Variants of a minibinder against an Actinomycetes response regulatory domain

The target was a response regulatory domain-containing protein from Actinomycetes.

Target sequence: MIVDDNEGFLAVARDRLTRDGMDVVGTASSQEEALQLAEELHPDVVLVDISLGTESGFEVTRRLVHHFPDLRARVVLISTRDQDDFADLIAASPAAGFLPKNLLSARAVRDLVAPGNGC

Starting binder: HLPPGEQLGEEARREARDAKLAAAIDPLHQRLLKVVDKMAPVERRMRRAAAAGVPGGGPRPDREELARLKRQAKKLSKQIIALLRLPD

All structures and outcomes here were predicted by a model rather than measured, and real binding may differ.

The first mutant carried R47N, at a position in the binder's first helix with no stable contact with the target. Its predicted affinity about equalled that of the starting design, which remained the parent. Asn47 made no lasting contact either, which probably explained the indifference.

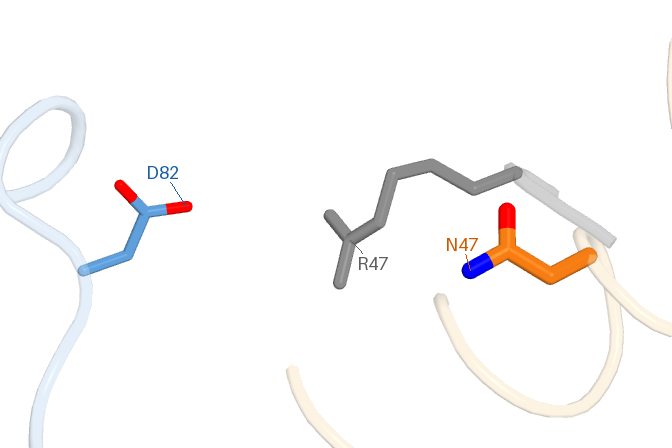
R47N with target Asp82, showing the old side chain in gray, the new one in orange and the target residue in blue. These views use one predicted model apiece and draw its polar contacts as dashes; the text counts only contacts that most of the models share.

E43K replaced a first-helix glutamate that lay close to the like charge of target Asp85. Against the parent, this mutant won on predicted affinity and became the new parent. Lys43 formed salt bridges with target Asp82 and Asp85, and binder Met39 now packed against Asp85. Reversing the charge presumably turned repulsion into attraction.

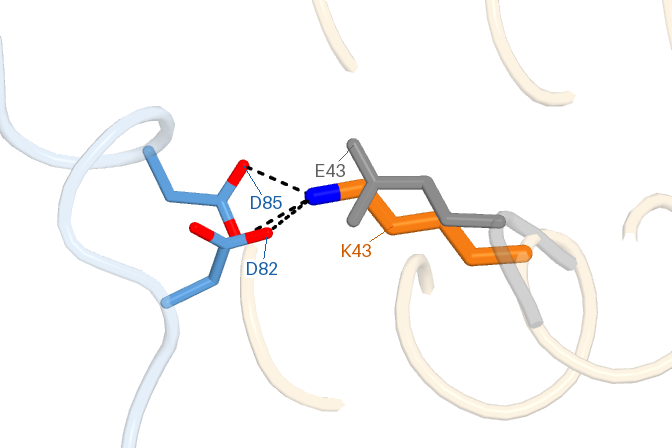
E43K with target Asp82 and Asp85.

A22K/D88T changed a first-helix alanine that grazed target Glu59, and the binder's terminal aspartate, which formed a salt bridge with target Arg62 and a hydrogen bond with His66. With these swaps the complex was predicted to form more readily, and both were carried forward. Lys22 lay against target Gln31 and formed a salt bridge with Glu55, while Thr88 only brushed Arg62 and His66. The lysine's contacts may have outweighed those given up, but neither swap was tested alone.

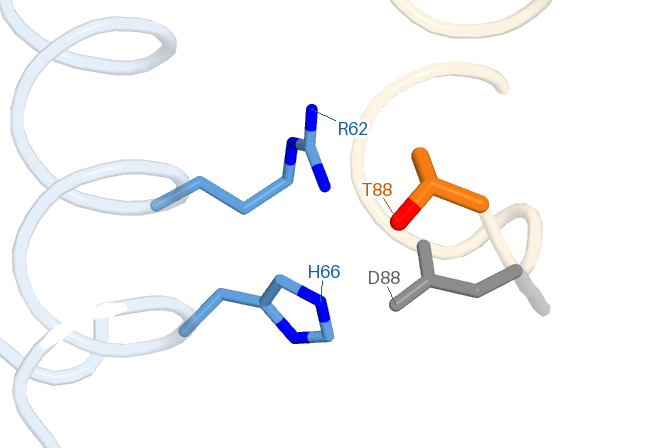
D88T with target Arg62 and His66.

L21K/L33I altered two first-helix leucines: Leu21 just reached target Arg62, and Leu33 rested on target Arg81 and Phe86. Modelled binding held about level, and the parent was kept. Ile33 retained both partners and added target Ser51, while Lys21 pressed a positive charge against Arg62. The effects may have cancelled, or both may have been small.

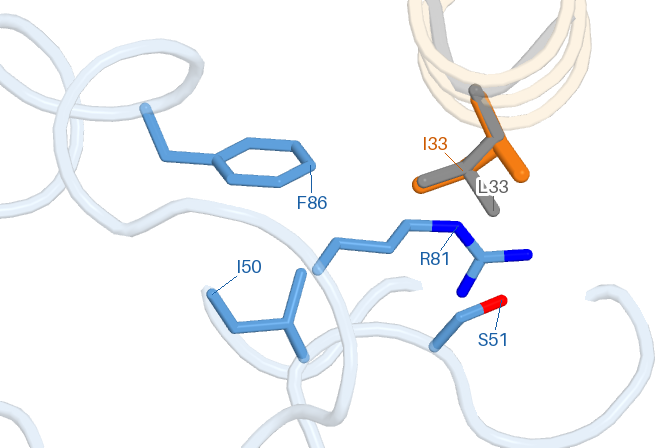
L33I with target Ile50, Ser51, Arg81 and Phe86.

D26N/P27A lay in the same helix, where Asp26 skimmed the target's Thr54 to Ser56 loop and Pro27 had no regular partner. The pair likely made the binder neither tighter nor looser, and was not retained. Asn26 packed against target Glu55 and hydrogen-bonded to the Ser56 backbone. Perhaps offsetting this, binder Asp18 lost its salt bridge to target Arg62, and binder Lys22 its packing against Glu55.

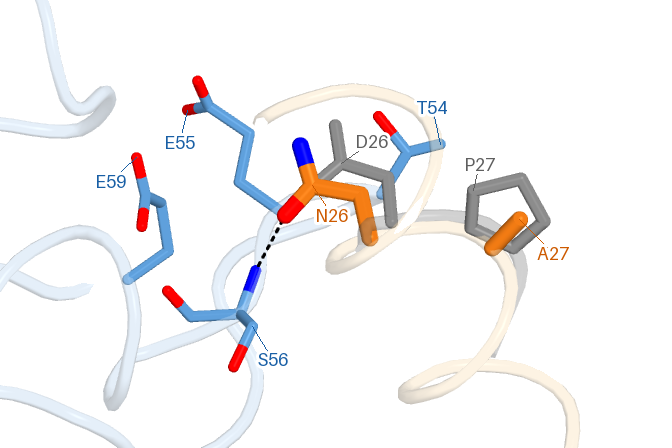
D26N/P27A with target Thr54, Glu55, Ser56 and Glu59.

In the second helix, K74W/R85V replaced a lysine salt-bridged to target Asp88 and an arginine at the edge of target Ala92. Binding probably persisted about unchanged, and the parent stayed. Trp74 only grazed Asp88 and Val85 found no partner, while binder Asp18 gained a hydrogen bond to target His67 and binder Lys22 leaned on target Glu59. Neither replaced residue appeared essential.

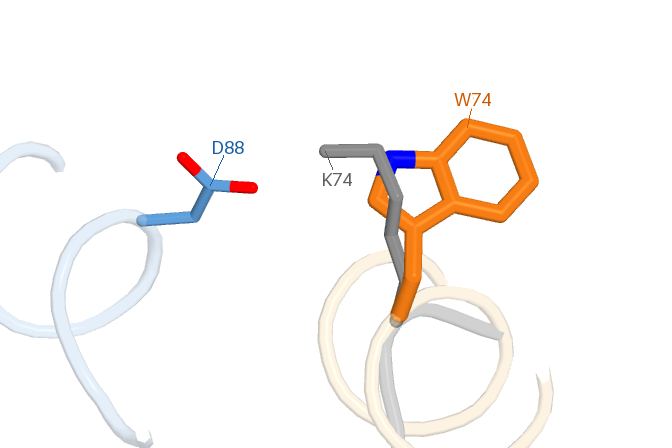
K74W with target Asp88.

H29K changed a first-helix histidine that nestled against target Ile50, Ser56 and Phe58, hydrogen-bonding to Ser56 and the Ile50 backbone. Predicted affinity trailed the parent's by a wide margin, and the swap was dropped. Lys29 reached instead for the backbone of target Gly53 and Glu55, and binder Asp18, Lys22 and Gln30 lost interactions with target Arg62, Gln31 and Thr54, respectively. A flexible lysine apparently could not reproduce the ring's combination of packing and directed hydrogen bonds.

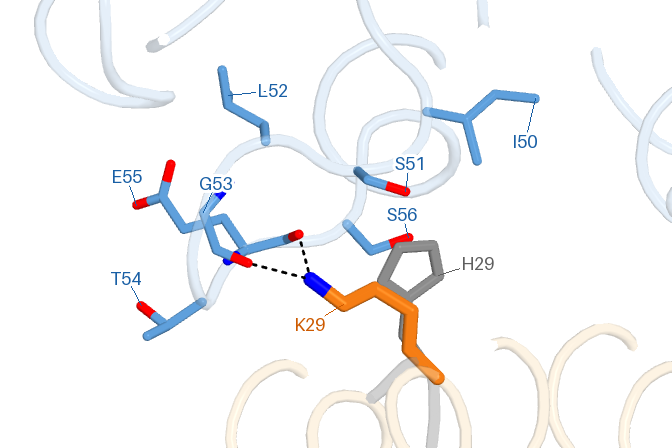
H29K with the target stretch from Ile50 to Ser56.

K74A trimmed away the lysine that paired with target Asp88. This mutant roughly tied with the parent on computed affinity and was not kept. Ala74 made no stable contact, suggesting that the salt bridge contributed little, as is common when water competes for both charges.

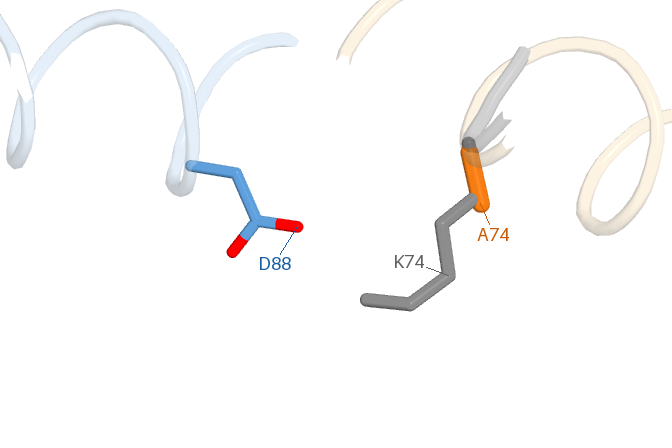
K74A with target Asp88.

L32Q/I80R put polar side chains in place of first-helix Leu32, which sat on target Phe86, and second-helix Ile80, which sat on target Leu89. The complex was expected to form less readily, so the parent stood. Gln32 lost Phe86, while Arg80 kept Leu89 and hydrogen-bonded to target Ser56. Binder His29 traded its own Ser56 bond for one to the target's Glu55 backbone, and both it and binder Leu84 came off target Phe58. Disturbed hydrophobic packing was the likely cost, though the swaps' shares could not be separated.

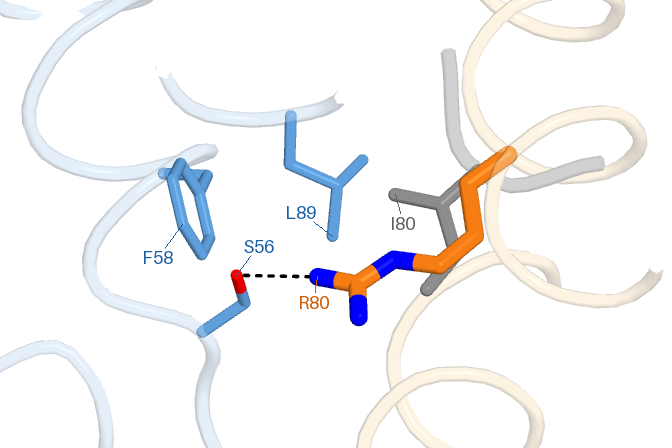
I80R with target Ser56, Phe58 and Leu89.

K43R/T88Q changed the lysine bridging target Asp82 and Asp85, and the threonine lightly touching target Arg62 and His66. Predicted binding worsened, and neither swap was kept. Gln88 packed against both its neighbours and hydrogen-bonded to His66, but Arg43 paired only with Asp85, and binder Met39 lost its packing there. Arginine may have fitted the acidic patch less well than lysine, although Gln88 could also have contributed.

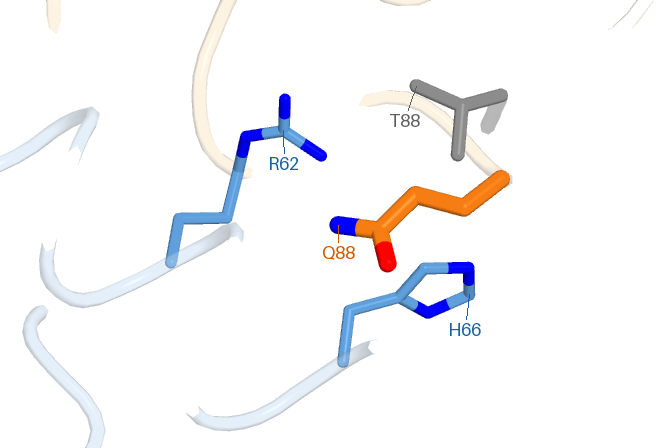
T88Q with target Arg62 and His66.

D18E/S77Q lengthened first-helix Asp18, salt-bridged to target Arg62 and Arg63, and second-helix Ser77, which touched target Leu89. The pair likely made a tighter binder, and this became the parent. Gln77 hydrogen-bonded to the backbone of target Asp85, Asp88 and Leu89 and packed against Phe86, Asp88 and Leu89. Glu18 kept the Arg62 bridge, lost the one to Arg63 and approached the like charge of target Glu59. The contacts pointed to glutamine's longer reach as a plausible reason, but no mutant isolated it.

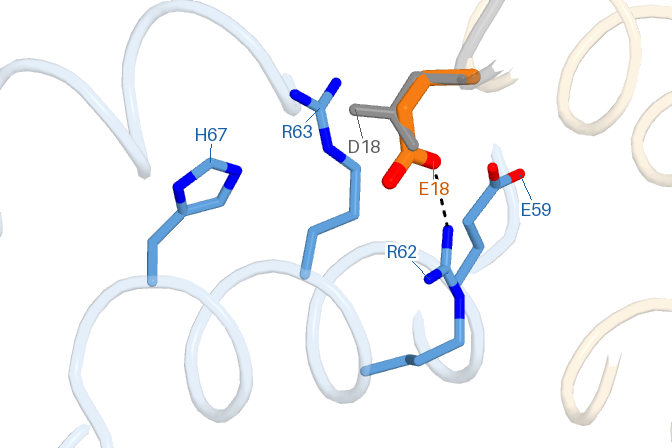
D18E with target Glu59, Arg62, Arg63 and His67.

D26N, this time alone, neutralized an aspartate that now lay near target Glu59. Binding probably stayed much the same, and the parent was retained. Asn26 only skimmed target Thr54, Glu55, Ser56 and Glu59, so any repulsion it relieved seemed minor.

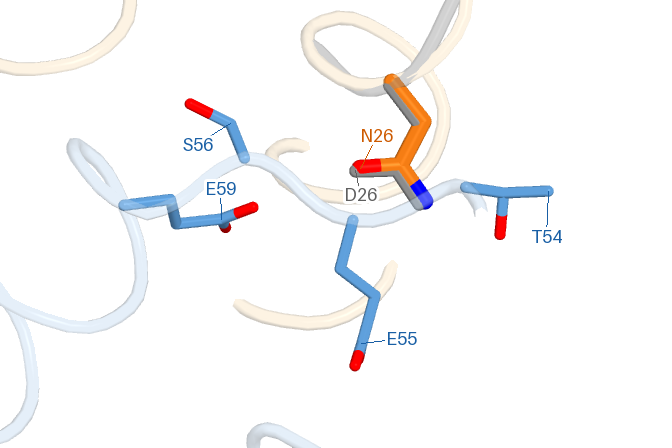
D26N with target Thr54, Glu55, Ser56 and Glu59.

L32K/K74I replaced the leucine on target Phe86 and the lysine paired with target Asp88. Predicted affinity fell far below the parent's, and the mutant was discarded. The model could not place this binder reliably, so its contacts offered no explanation. Since position 74 had tolerated other residues, a charge in the hydrophobic contact at 32 was the likelier cause.

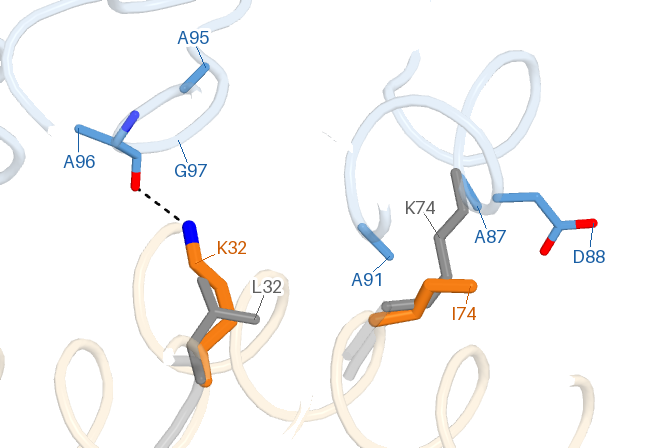
L32K/K74I, with the parent laid onto the new pose, and target Ala87, Asp88, Ala91, Ala95, Ala96 and Gly97.

E18N removed the charge from a residue that bridged to target Arg62, rested on Arg63 and lay near Glu59. The mutant about tied on predicted affinity, leaving the parent in place. Asn18 hydrogen-bonded to Arg62 and still lay against Arg63. Losing an attraction and a repulsion together may have evened out.

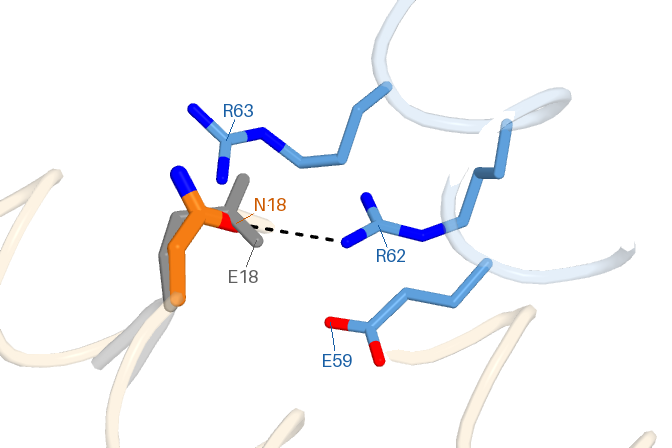
E18N with target Glu59, Arg62 and Arg63.

K74L put a hydrophobic residue in place of the lysine bridged to target Asp88. The complex was predicted to form about as readily, and the parent stayed. Leu74 scarcely reached Asp88, again suggesting a dispensable salt bridge.

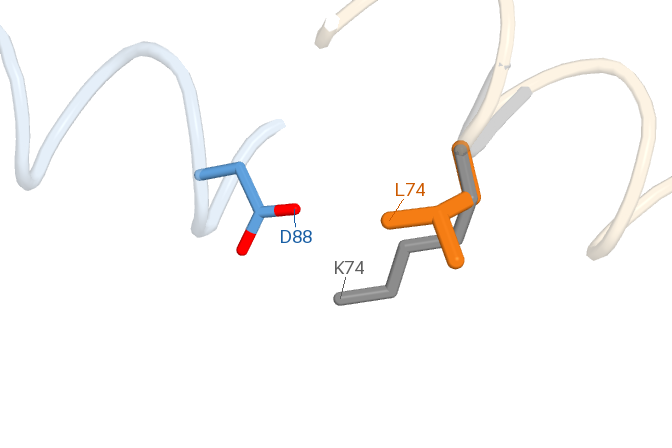
K74L with target Asp88.

R14P/K43I changed a first-helix arginine with no stable target contact and the lysine engaging target Asp82 and Asp85. Modelled binding worsened, and the swaps were dropped. Neither new residue held a contact, and binder Val36 and Met39 lost their packing against target Arg81 and Asp85, respectively. The missing salt bridges were a likely cause, though proline may also have strained the helix.

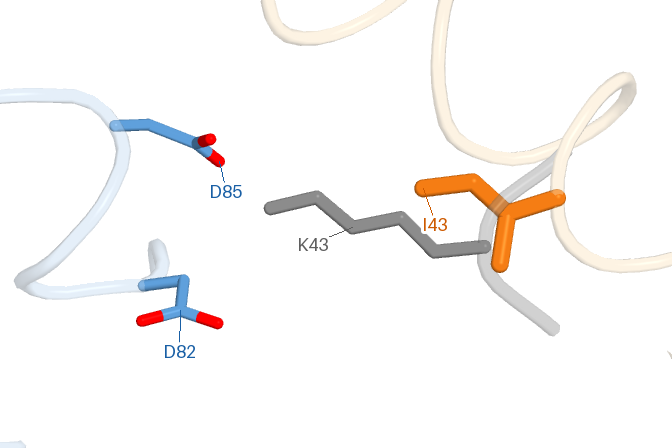
K43I with target Asp82 and Asp85.

The best design overall carried D18E/A22K/E43K/S77Q/D88T. It was predicted to bind far better than the start, with a confidently modelled interface.

Final binder: HLPPGEQLGEEARREAREAKLKAAIDPLHQRLLKVVDKMAPVKRRMRRAAAAGVPGGGPRPDREELARLKRQAKKLQKQIIALLRLPT

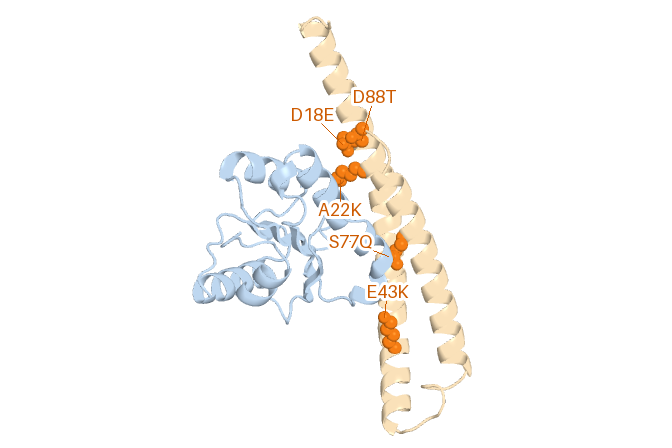
The final complex, with the target in pale blue, the binder in pale orange and side chains that differ from the start as orange spheres.

The predictions favored a binder with a hydrophobic centre: Leu32, Leu33 and Val36 around target Phe86, Ile80 and Ile81 on target Leu89, and Leu84 on target Phe58. Beside it, they preferred histidine to lysine at binder position 29, against target Ile50 and Ser56. The clearest single gain was lysine at 43, facing target Asp82 and Asp85. Lysine at 22 near target Glu55, and glutamine at 77 reaching the target backbone, each belonged to a favored pair of swaps. Binder positions 18, 26, 47 and 74 tolerated losing their charge. The changes to avoid were lysine at 29 and, judging from paired swaps, polar or charged residues at 32 and 80 and replacement of Lys43, even by arginine.